# Mutating an antibody Fv against a Conexibacter plasmid stabilization protein

The target is a plasmid stabilization system protein from Conexibacter.

Target sequence: MPEIRVAAAAAEDLRELILTHELPPDTPQRVAGRLSPLRRFPKLGPALDGRWAGTRYVLGPWSWLVIVYEYDASADVVTVLTMRDARRVDAPTSS

Starting Fv, with each chain numbered sequentially: VH: EVQLVESGGGLVQPGRSLTLSCGASGFTFSSYHMHWVRQAPGKGLEWVSGISSSGSRTGYADSVKGRFIISRDNAKNSLYLHMRSLTAEDTALYYCAKALPTGGGSDFDFDYWGQGTLVTVSS VL: QSVLTQPPSVSAAPGQKVAISCSGSTSKGELVAVSWYQQFPGTAPKLLLYDDDERPSGIPDRFSGSKSGTSATLGITGLQTGDEAVYFCSTPVPLKSQLLFGGGTKLTVL

Predicted structure:
């Protein structure tokens, strides 16, 4: 079973979303629940392209919450890279 | 009462440029993301471009990227679309649209639209 | 490239109900925060629903939304002749700062 890791940037993103969206205190547990299928199916999330090539996403406890991750098959590790509100124009895009 | 009034449309030759304007009133313009959506005659809706409330972030449909530039002047309550290298596929009615309040919904949900300004690209 | 697919037309009699579907063409992606717009001939679109099933103020509750995975549905009950219009779905494109519209569904009330 793959190990699931959460990058520091993703943890910070979630902390900011909890504050800005006034999310419930159990939001981290709900997010963990949405990640758990990746322990059996690490390629479950659709692949992203462009600047996000090599990554995948799943939706969080709310359909506006996008959780971006990568899967390293050689190490059998899923790494959560960032969490974003997909409804925002200011979702990260590198020019 | 929210009002959005588009202007600047008209008949232009292919390869030429045109700038559309949208004057806004009845709300705090600088607090809202703004968008352009177009509709070719007898066709569906196509999102064209969006700009954040401060103007610091923009987005473009792939069909217009590199040719169109969205901008805003918050002091004048105005939204602009600068269109270059126009082709027949750009012929459409262009709507100015206001997003819902930030945090209340999506930056891509449009509660108020103007009447549109028609751009016709033809020889 | 992602496409939102809607049936080109649907019809029903006054007082009946209809459902209008909106489907993503990507293989596994869930739709993000689907919205619905109503457009009468010669007028700008009007927002009917956002965030899958939220109604803006002034939209009657006979308009409803649901979403299941890659598909979303606009439901209209108690059909009126004044509901005859074109209906569009839309979804943000994740991480691209873009919006995608469906092709539109013409509702005829007979």
């Amino acid at each position: 079973m793959p190990e699931i890791r959460v990058a520091a940037a993703a943890a910070e993103d979630l902390r900011e979303l909890i504050l800005t969206h006034e999310l419930p205190p159990d939001t981290p547990q709900r997010v963990a629940g949405r990640l758990s299928p990746l322990r059996r199916f690490p390629k479950l999330g659709p692949a992203l392209d462009g600047r996000w090539a090599g990554t995948r996403y799943v939706l969080g406890p709310w359909s506006w919450l996008v959780i971006v991750y990568e899967y390293d098959a050689s190490a059998d590790v899923v790494t959560v890279l960032t969490m974003r509100d997909a409804r925002r124009v200011d979702a990260p895009t590198s020019s | 009462e929210v009002q959005l009034v588009e202007s600047g449309g008209g008949l232009v030759q292919p390869g030429r440029s045109l700038t559309l304007s949208c004057g806004a009133s009845g709300f705090t313009f600088s607090s809202y993301h703004m968008h352009w959506v177009r509709q070719a005659p007898g066709k569906g809706l196509e999102w064209v471009s969006g700009i954040s409330s401060s103007g610091s972030r923009t987005g473009y449909a792939d069909s217009v990227k590199g040719r169109f530039i969205i901008s805003r002047d918050n002091a004048k309550n105005s939204l602009y679309l600068h269109m270059r290298s126009l082709t027949a596929e750009d012929t459409a009615l262009y709507y100015c649209a206001k997003a819902l309040p930030t945090g209340g919904g999506s930056d891509f949900d449009f509660d108020y639209w103007g009447q549109g300004t028609l751009v016709t690209v033809s020889s | 490239q992602s496409v939102l697919t809607q049936p080109p037309s649907v019809s029903a009699a006054p007082g009946q109900k209809v459902a209008i579907s909106c489907s993503g063409s990507t293989s596994k992606g869930e739709l993000v925060a689907v919205s619905w717009y109503q457009q009468f001939p010669g007028t700008a679109p009007k927002l009917l629903l956002y965030d899958d099933d939220e109604r803006p103020s002034g939209i009657p509750d006979r308009f409803s939304g649901s979403k299941s995975g890659t598909s979303a549905t606009l439901g209209i009950t108690g059909l009126q002749t004044g509901d005859e219009a074109v209906y569009f779905c839309s979804t943000p494109v994740p991480l691209k700062s873009q919006l995608l519209f469906g092709g539109g569904t013409k509702l005829t009330v007979l």

All structures and effects on binding are computed predictions, not experimental measurements.

## Variant 1

Heavy-chain F108Y alters a ring resting on target Val89, and light-chain E30P replaces a glutamate that pairs with target Arg34 and touches Leu59. The mutations leave the Fv about as good a predicted binder, so the starting design remains the template for further changes.

Tyr108 touches target Arg87 as well as Val89, while Pro30 keeps only the Leu59 contact. Either the salt bridge is worth little or the tyrosine offsets its loss.

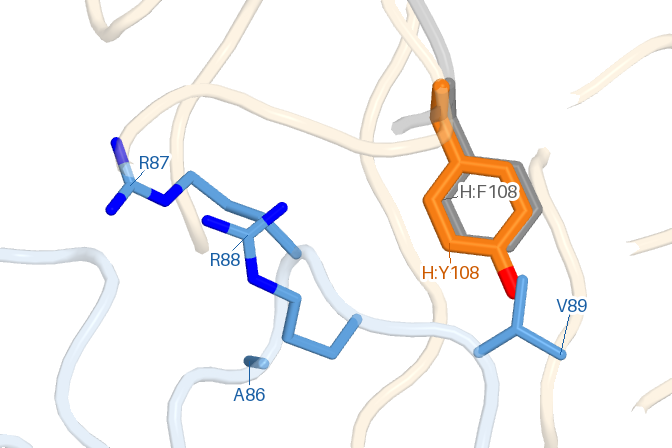
Heavy-chain F108Y beside target Arg87 and Val89, with the old side chain gray, the new one orange and target residues blue. These views use one predicted model apiece and draw its polar contacts as dashes; only those that persist from model to model count as bonds in the text.

## Variant 2

Of the heavy-chain mutations S53G, R57K and A99V, only R57K affects a residue touching the target, an arginine that grazes target residues 89–92. This variant's predicted binding outperforms the template's, and all three mutations are carried forward.

Lys57 settles against target Val89, Asp90 and Ala91, and the backbone of heavy-chain residues 55–57 now hydrogen-bonds to target Thr93. The slimmer lysine may let CDR-H2 lie closer, although added flexibility at Gly53 could also contribute.

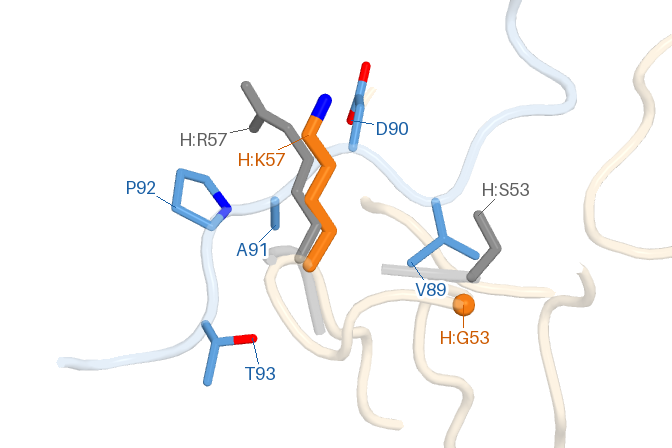
Heavy-chain R57K and S53G with target Val89 through Thr93.

## Variant 3

Heavy-chain T58Y and D107L accompany light-chain A33I. Thr58 contacts target Ala91 and Thr93, Asp107 lies along target residues 87–89, and Ala33 meets target Ser63, Trp64 and Arg87. With these mutations present, the binder's hold is predicted to loosen, and the template stands.

Ile33 keeps alanine's partners, but Leu107 cannot hydrogen-bond to the target Val89 backbone. Tyr58 loses its Ala91 bond, and heavy-chain Gly55 and Ser56 release Thr93. Losing these hydrogen bonds plausibly explains the decline.

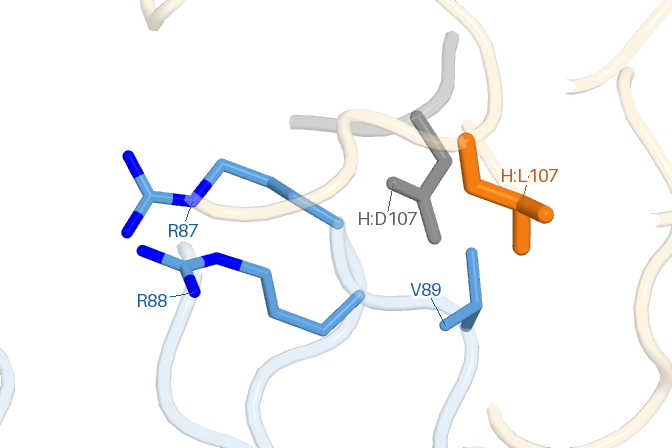
Heavy-chain D107L with target Arg87, Arg88 and Val89.

## Variant 4

Heavy-chain H33R and light-chain P94D replace residues lying against target Val89 and Tyr57, respectively. The result is a large loss of predicted affinity, and neither is kept.

The complex cannot be modelled reliably. Both mutations put a charge at a packing contact, where shedding water is probably costly.

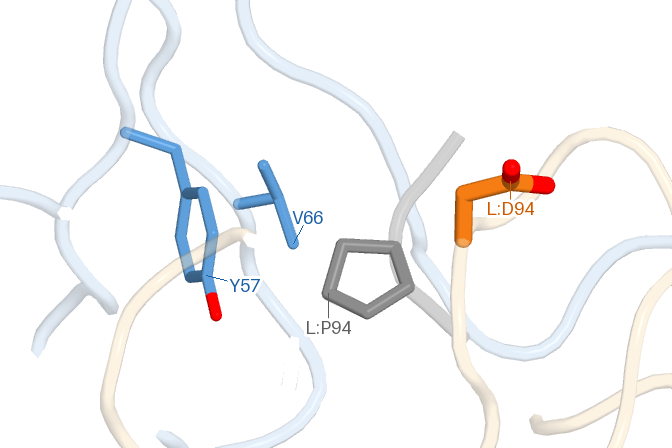
Light-chain P94D, overlaid on the template's pose, with target Tyr57 and Val66.

## Variant 5

Heavy-chain G50W enlarges a residue that skims target Val89. Light-chain L95G removes a side chain nestled among target Leu48, Trp52, Val66, Val68 and Arg84. Introduce both and predicted binding declines, so the template is retained.

Trp50 rests on Val89, but Gly95 only brushes Trp52, and several CDR-H2 bonds to target Thr93 disappear. The new contact probably cannot repay the emptying of a largely hydrophobic patch.

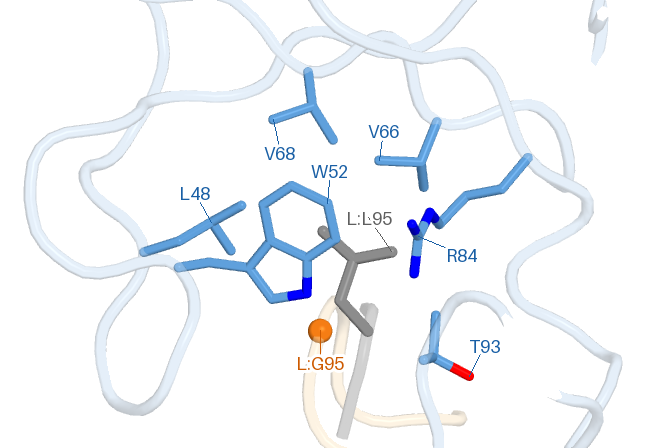
Light-chain L95G among target Leu48, Trp52, Val66, Val68 and Arg84.

## Variant 6

Heavy-chain K57N shortens the lysine lying along target residues 89–91, and light-chain E30G removes the side chain meeting target Arg34 and Leu59. The pair leaves the Fv a weaker predicted binder and is dropped.

Both new residues make only glancing contact, and CDR-H2 loses backbone bonds to target Ala91 and Thr93. Since variant 1 tolerates losing the Arg34 salt bridge, the short asparagine is a reasonable suspect, though glycine may also slacken CDR-L1.

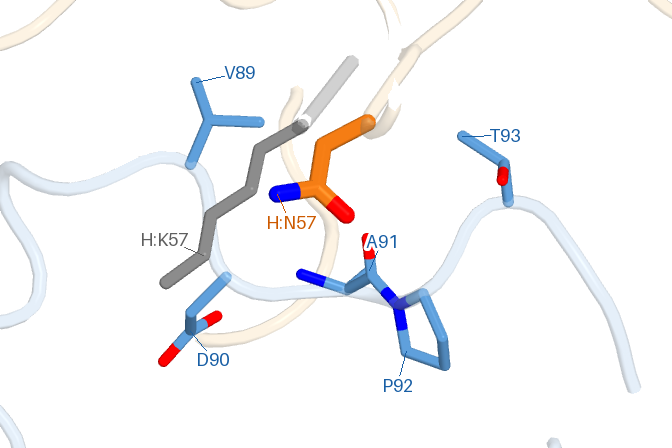
Heavy-chain K57N with target Val89 through Thr93.

## Variant 7

Heavy-chain G104L and G105E replace glycines whose backbones bond to target Arg87 and Arg88, while light-chain P92G removes a proline touching Arg87. In predicted binding this variant falls far short of the template, which stays.

No dependable structure emerges. Although glutamate might seem suited to nearby arginines, CDR-H3 may need the small size and backbone freedom of glycine to reach them.

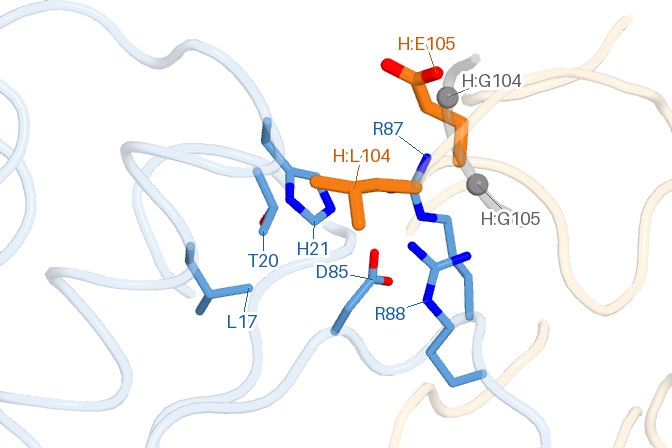
Heavy-chain G104L and G105E, overlaid on the template's pose, with target His21, Arg87 and Arg88.

## Variant 8

Heavy-chain K57Y and T58Y alter neighbours running along target residues 89–93, and light-chain K96H replaces the salt-bridge partner of target Asp49. With all three present, the binder's hold is expected to loosen greatly, and none is adopted.

The modelled arrangement is too uncertain to assign contacts. Two adjacent aromatic rings may crowd the close backbone approach of CDR-H2.

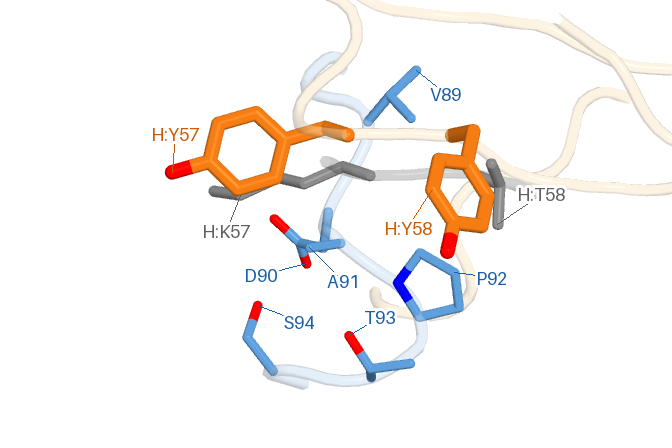
Heavy-chain K57Y and T58Y with target Val89 through Ser94.

## Variant 9

The heavy chain receives H33F, T102S and F108Y. His33 touches target Val89, Phe108 touches target Arg87 and Val89, and Thr102 has no consistent partner. The result is a gain in predicted affinity, making this the template.

Both rings keep their partners, Ser102 stays free, and light-chain Asp51 gains packing against Arg87. These contacts explain little. Phenylalanine may suit the nonpolar valine better than histidine does, but its effect is not isolated.

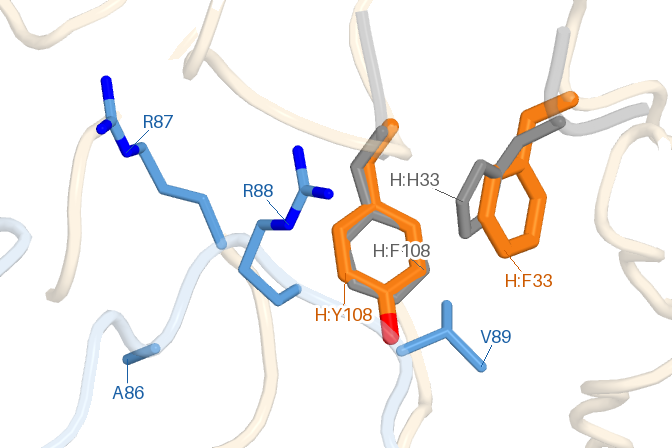
Heavy-chain F108Y and H33F with target Ala86 through Val89.

## Variant 10

Heavy-chain S106N and light-chain D51E alter two partners of target Arg87. Light-chain S97T changes a serine that touches target Val89 and hydrogen-bonds to Asp90 and Ala91. Introduce these and predicted binding declines steeply, so the template stands.

Glu51 preserves the salt bridge to Arg87, but Asn106 hardly reaches that residue. Thr97 loses the serine's hydrogen bonds, and several CDR-H2 bonds to target Thr93 vanish. Each mutation adds only a little bulk, suggesting that there is little room to spare.

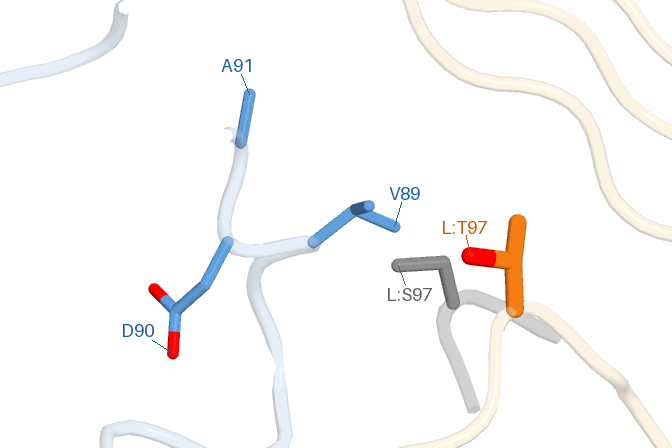
Light-chain S97T with target Val89, Asp90 and Ala91.

## Variant 11

Heavy-chain D107L removes a carboxylate that pairs with target Arg88 and bonds to the Val89 backbone. Light-chain E30A alters the partner of target Arg34 and Leu59, and light-chain A33T that of target Ser63, Trp64 and Arg87. Together they leave the Fv a far weaker predicted binder and are discarded.

No binding mode can be assigned with confidence. D107L also occurs in variant 3, which suggests that this basic target loop prefers aspartate, though neither variant tests it alone.

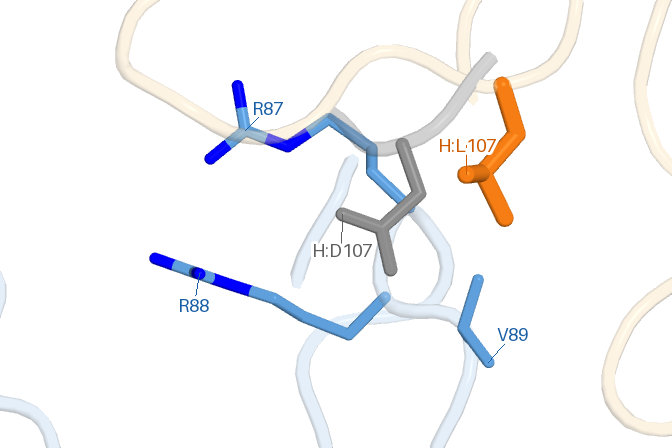
Heavy-chain D107L beside target Arg87 through Val89.

## Variant 12

The heavy-chain mutations are T58M, G59Y and G104L. Thr58 bonds to target Ala91 and Thr93, Gly59 skims target Val89, and the Gly104 backbone bonds to target His21 and Arg87. The variant underperforms the template by a wide margin in predicted binding and is set aside.

Tyr59 rests on Val89, but Met58 loses steady contact and Leu104 merely grazes target Arg88. Larger side chains apparently disrupt the hydrogen bonding of both loops.

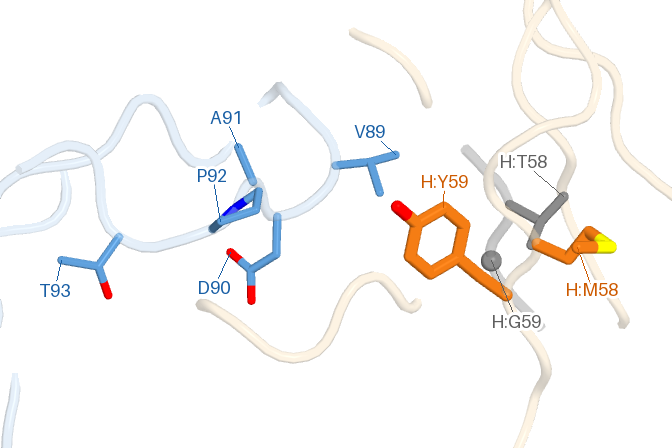
Heavy-chain T58M and G59Y with target Val89 through Thr93.

## Variant 13

Heavy-chain K57R and Y108F restore starting residues, alongside light-chain V32A. Lys57 contacts target Asp90 and Thr93, Tyr108 target Arg87 and Val89, and Val32 target Ala86. With these mutations present, the predicted hold stays about the same, and the template is unchanged.

Arg57 lies along target residues 89–91 but approaches the like-charged Arg88, and CDR-H2 loses bonds to Thr93. Meanwhile, light-chain Pro92 and Pro94 gain contacts with target Ala86 and Val66. Gains in one chain may cancel losses in the other.

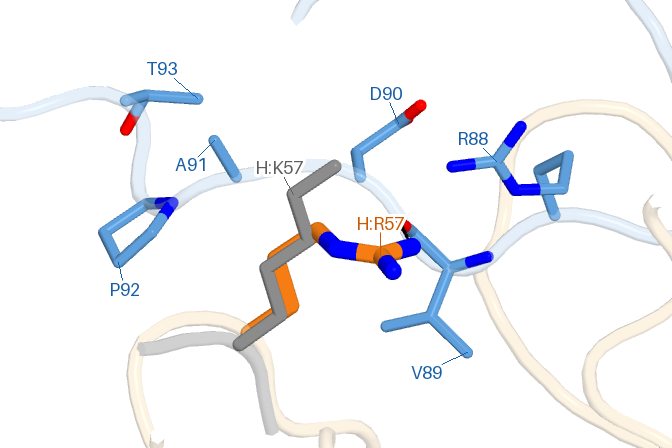
Heavy-chain K57R with target Arg88 through Thr93.

## Variant 14

Light-chain K28L replaces a lysine touching target Pro46, and light-chain D51E lengthens an aspartate that packs and pairs with target Arg87. The result is a loss of predicted affinity, and neither is kept.

Leu28 gains a backbone bond to target Tyr57. Glu51 retains the salt bridge without the packing, and light-chain Ala33 loses target Ser63 and Trp64. As in variant 10, the longer acid may fit poorly despite its unchanged charge.

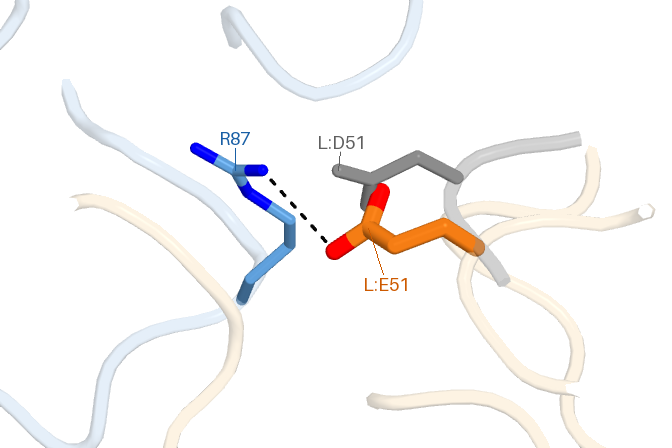
Light-chain D51E with target Arg87.

## Variant 15

The light chain receives E30W, D52S and P94F. Glu30 meets target Arg34 and Leu59, Asp52 bonds to target Ser63, and Pro94 rests on target Tyr57. Introduce all three and predicted binding drops sharply, so the template remains.

Trp30 spreads over target Pro46 and residues 57–59, while Phe94 reaches the patch used by light-chain Leu95. However, the Arg34 salt bridge and hydrogen bonds to Ser63 disappear, and light-chain Leu95 and Ser97 lose some packing. The large rings probably gain their contacts by displacing neighbours.

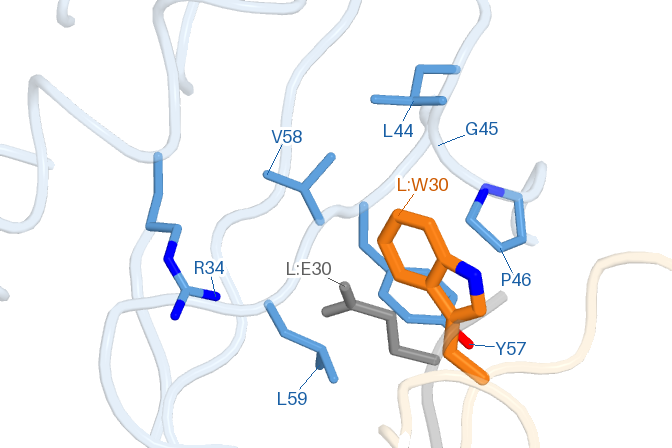
Light-chain E30W with target Arg34, Pro46 and Tyr57 through Leu59.

## Variant 16

Light-chain K28I and V32A replace residues touching target Pro46 and Ala86, respectively. They leave the Fv a stronger predicted binder, and both enter the template.

The Ile28 backbone bonds to target Tyr57. Ala32 makes little contact itself, but light-chain Lys67, Pro92 and Pro94 gain target Ser63, Ala86 and Val66, respectively. The proline contacts also accompany V32A in variant 13, suggesting that alanine lets the light chain settle closer. The gain comes despite light-chain Lys96 losing its salt bridge to target Asp49.

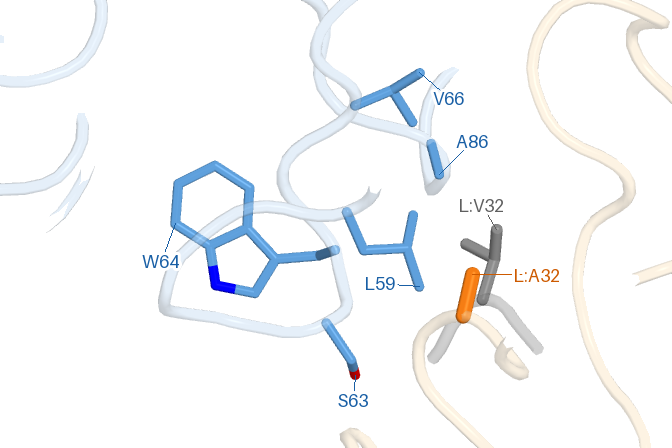
Light-chain V32A with target Leu59, Ser63, Val66 and Ala86.

## Variant 17

Heavy-chain T58V and S106N accompany light-chain L95E. Thr58 bonds to target Ala91 and Thr93, Ser106 touches target Arg87, and Leu95 sits among target Leu48, Trp52, Val68 and Arg84. This variant's predicted binding is far below the template's, and it is rejected.

No trustworthy complex is obtained. Plausibly, glutamate is costly to bury in the hydrophobic patch even with Arg84 nearby, and valine lacks the hydroxyl that bonds to Thr93.

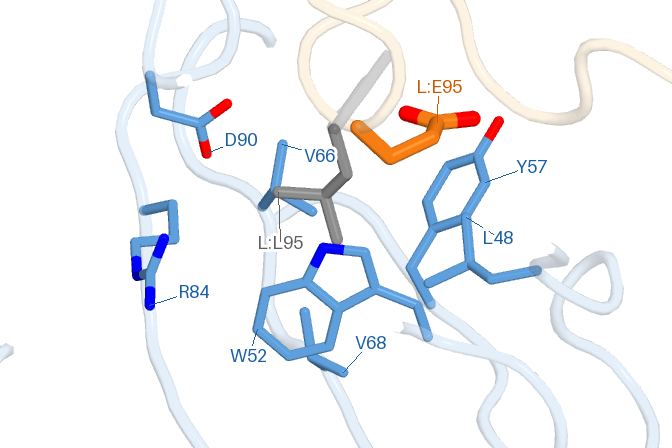
Light-chain L95E, overlaid on the template's pose, with target Leu48, Trp52, Val68 and Arg84.

## The final design and what the target favors

Variant 16 is the best design overall, with far better predicted binding than the start. It carries heavy-chain H33F, S53G, R57K, A99V, T102S and F108Y, and light-chain K28I and V32A.

Final sequence: VH: EVQLVESGGGLVQPGRSLTLSCGASGFTFSSYFMHWVRQAPGKGLEWVSGISGSGSKTGYADSVKGRFIISRDNAKNSLYLHMRSLTAEDTALYYCAKVLPSGGGSDYDFDYWGQGTLVTVSS VL: QSVLTQPPSVSAAPGQKVAISCSGSTSIGELAAVSWYQQFPGTAPKLLLYDDDERPSGIPDRFSGSKSGTSATLGITGLQTGDEAVYFCSTPVPLKSQLLFGGGTKLTVL

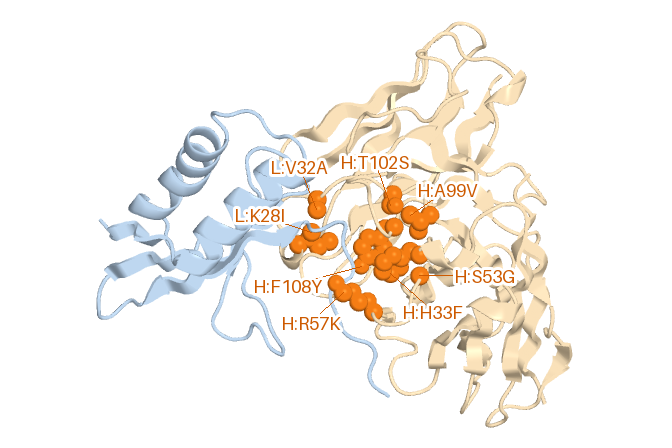
The final complex, with the target pale blue, the binder pale orange and side chains that differ from the start as orange spheres.

The predictions favor a binder that closely follows the target loop from Arg87 to Thr93. Aspartates at light-chain 51 and heavy-chain 107 pair with its arginines, while heavy-chain Gly104 and Gly105 supply backbone bonds. Aromatic rings at heavy-chain 33 and 108 cover target Val89. Small hydroxyl residues at light-chain 97 and heavy-chain 58, together with the backbone around heavy-chain Lys57, hydrogen-bond to the rest of that loop.

On the neighbouring surface, the predictions favor leucine at light-chain 95 against target Leu48, Trp52 and Val68, and alanine at light-chain 32 combined with isoleucine at 28. Salt bridges to target Arg34 and Asp49 appear more expendable.

Because the mutations come in groups, these preferences remain inferences. The predictions argue against charges at nonpolar contacts, larger residues at heavy-chain 58 and 104–106 or light-chain 51 and 97, and bulky rings that gain contact at the cost of existing hydrogen bonds.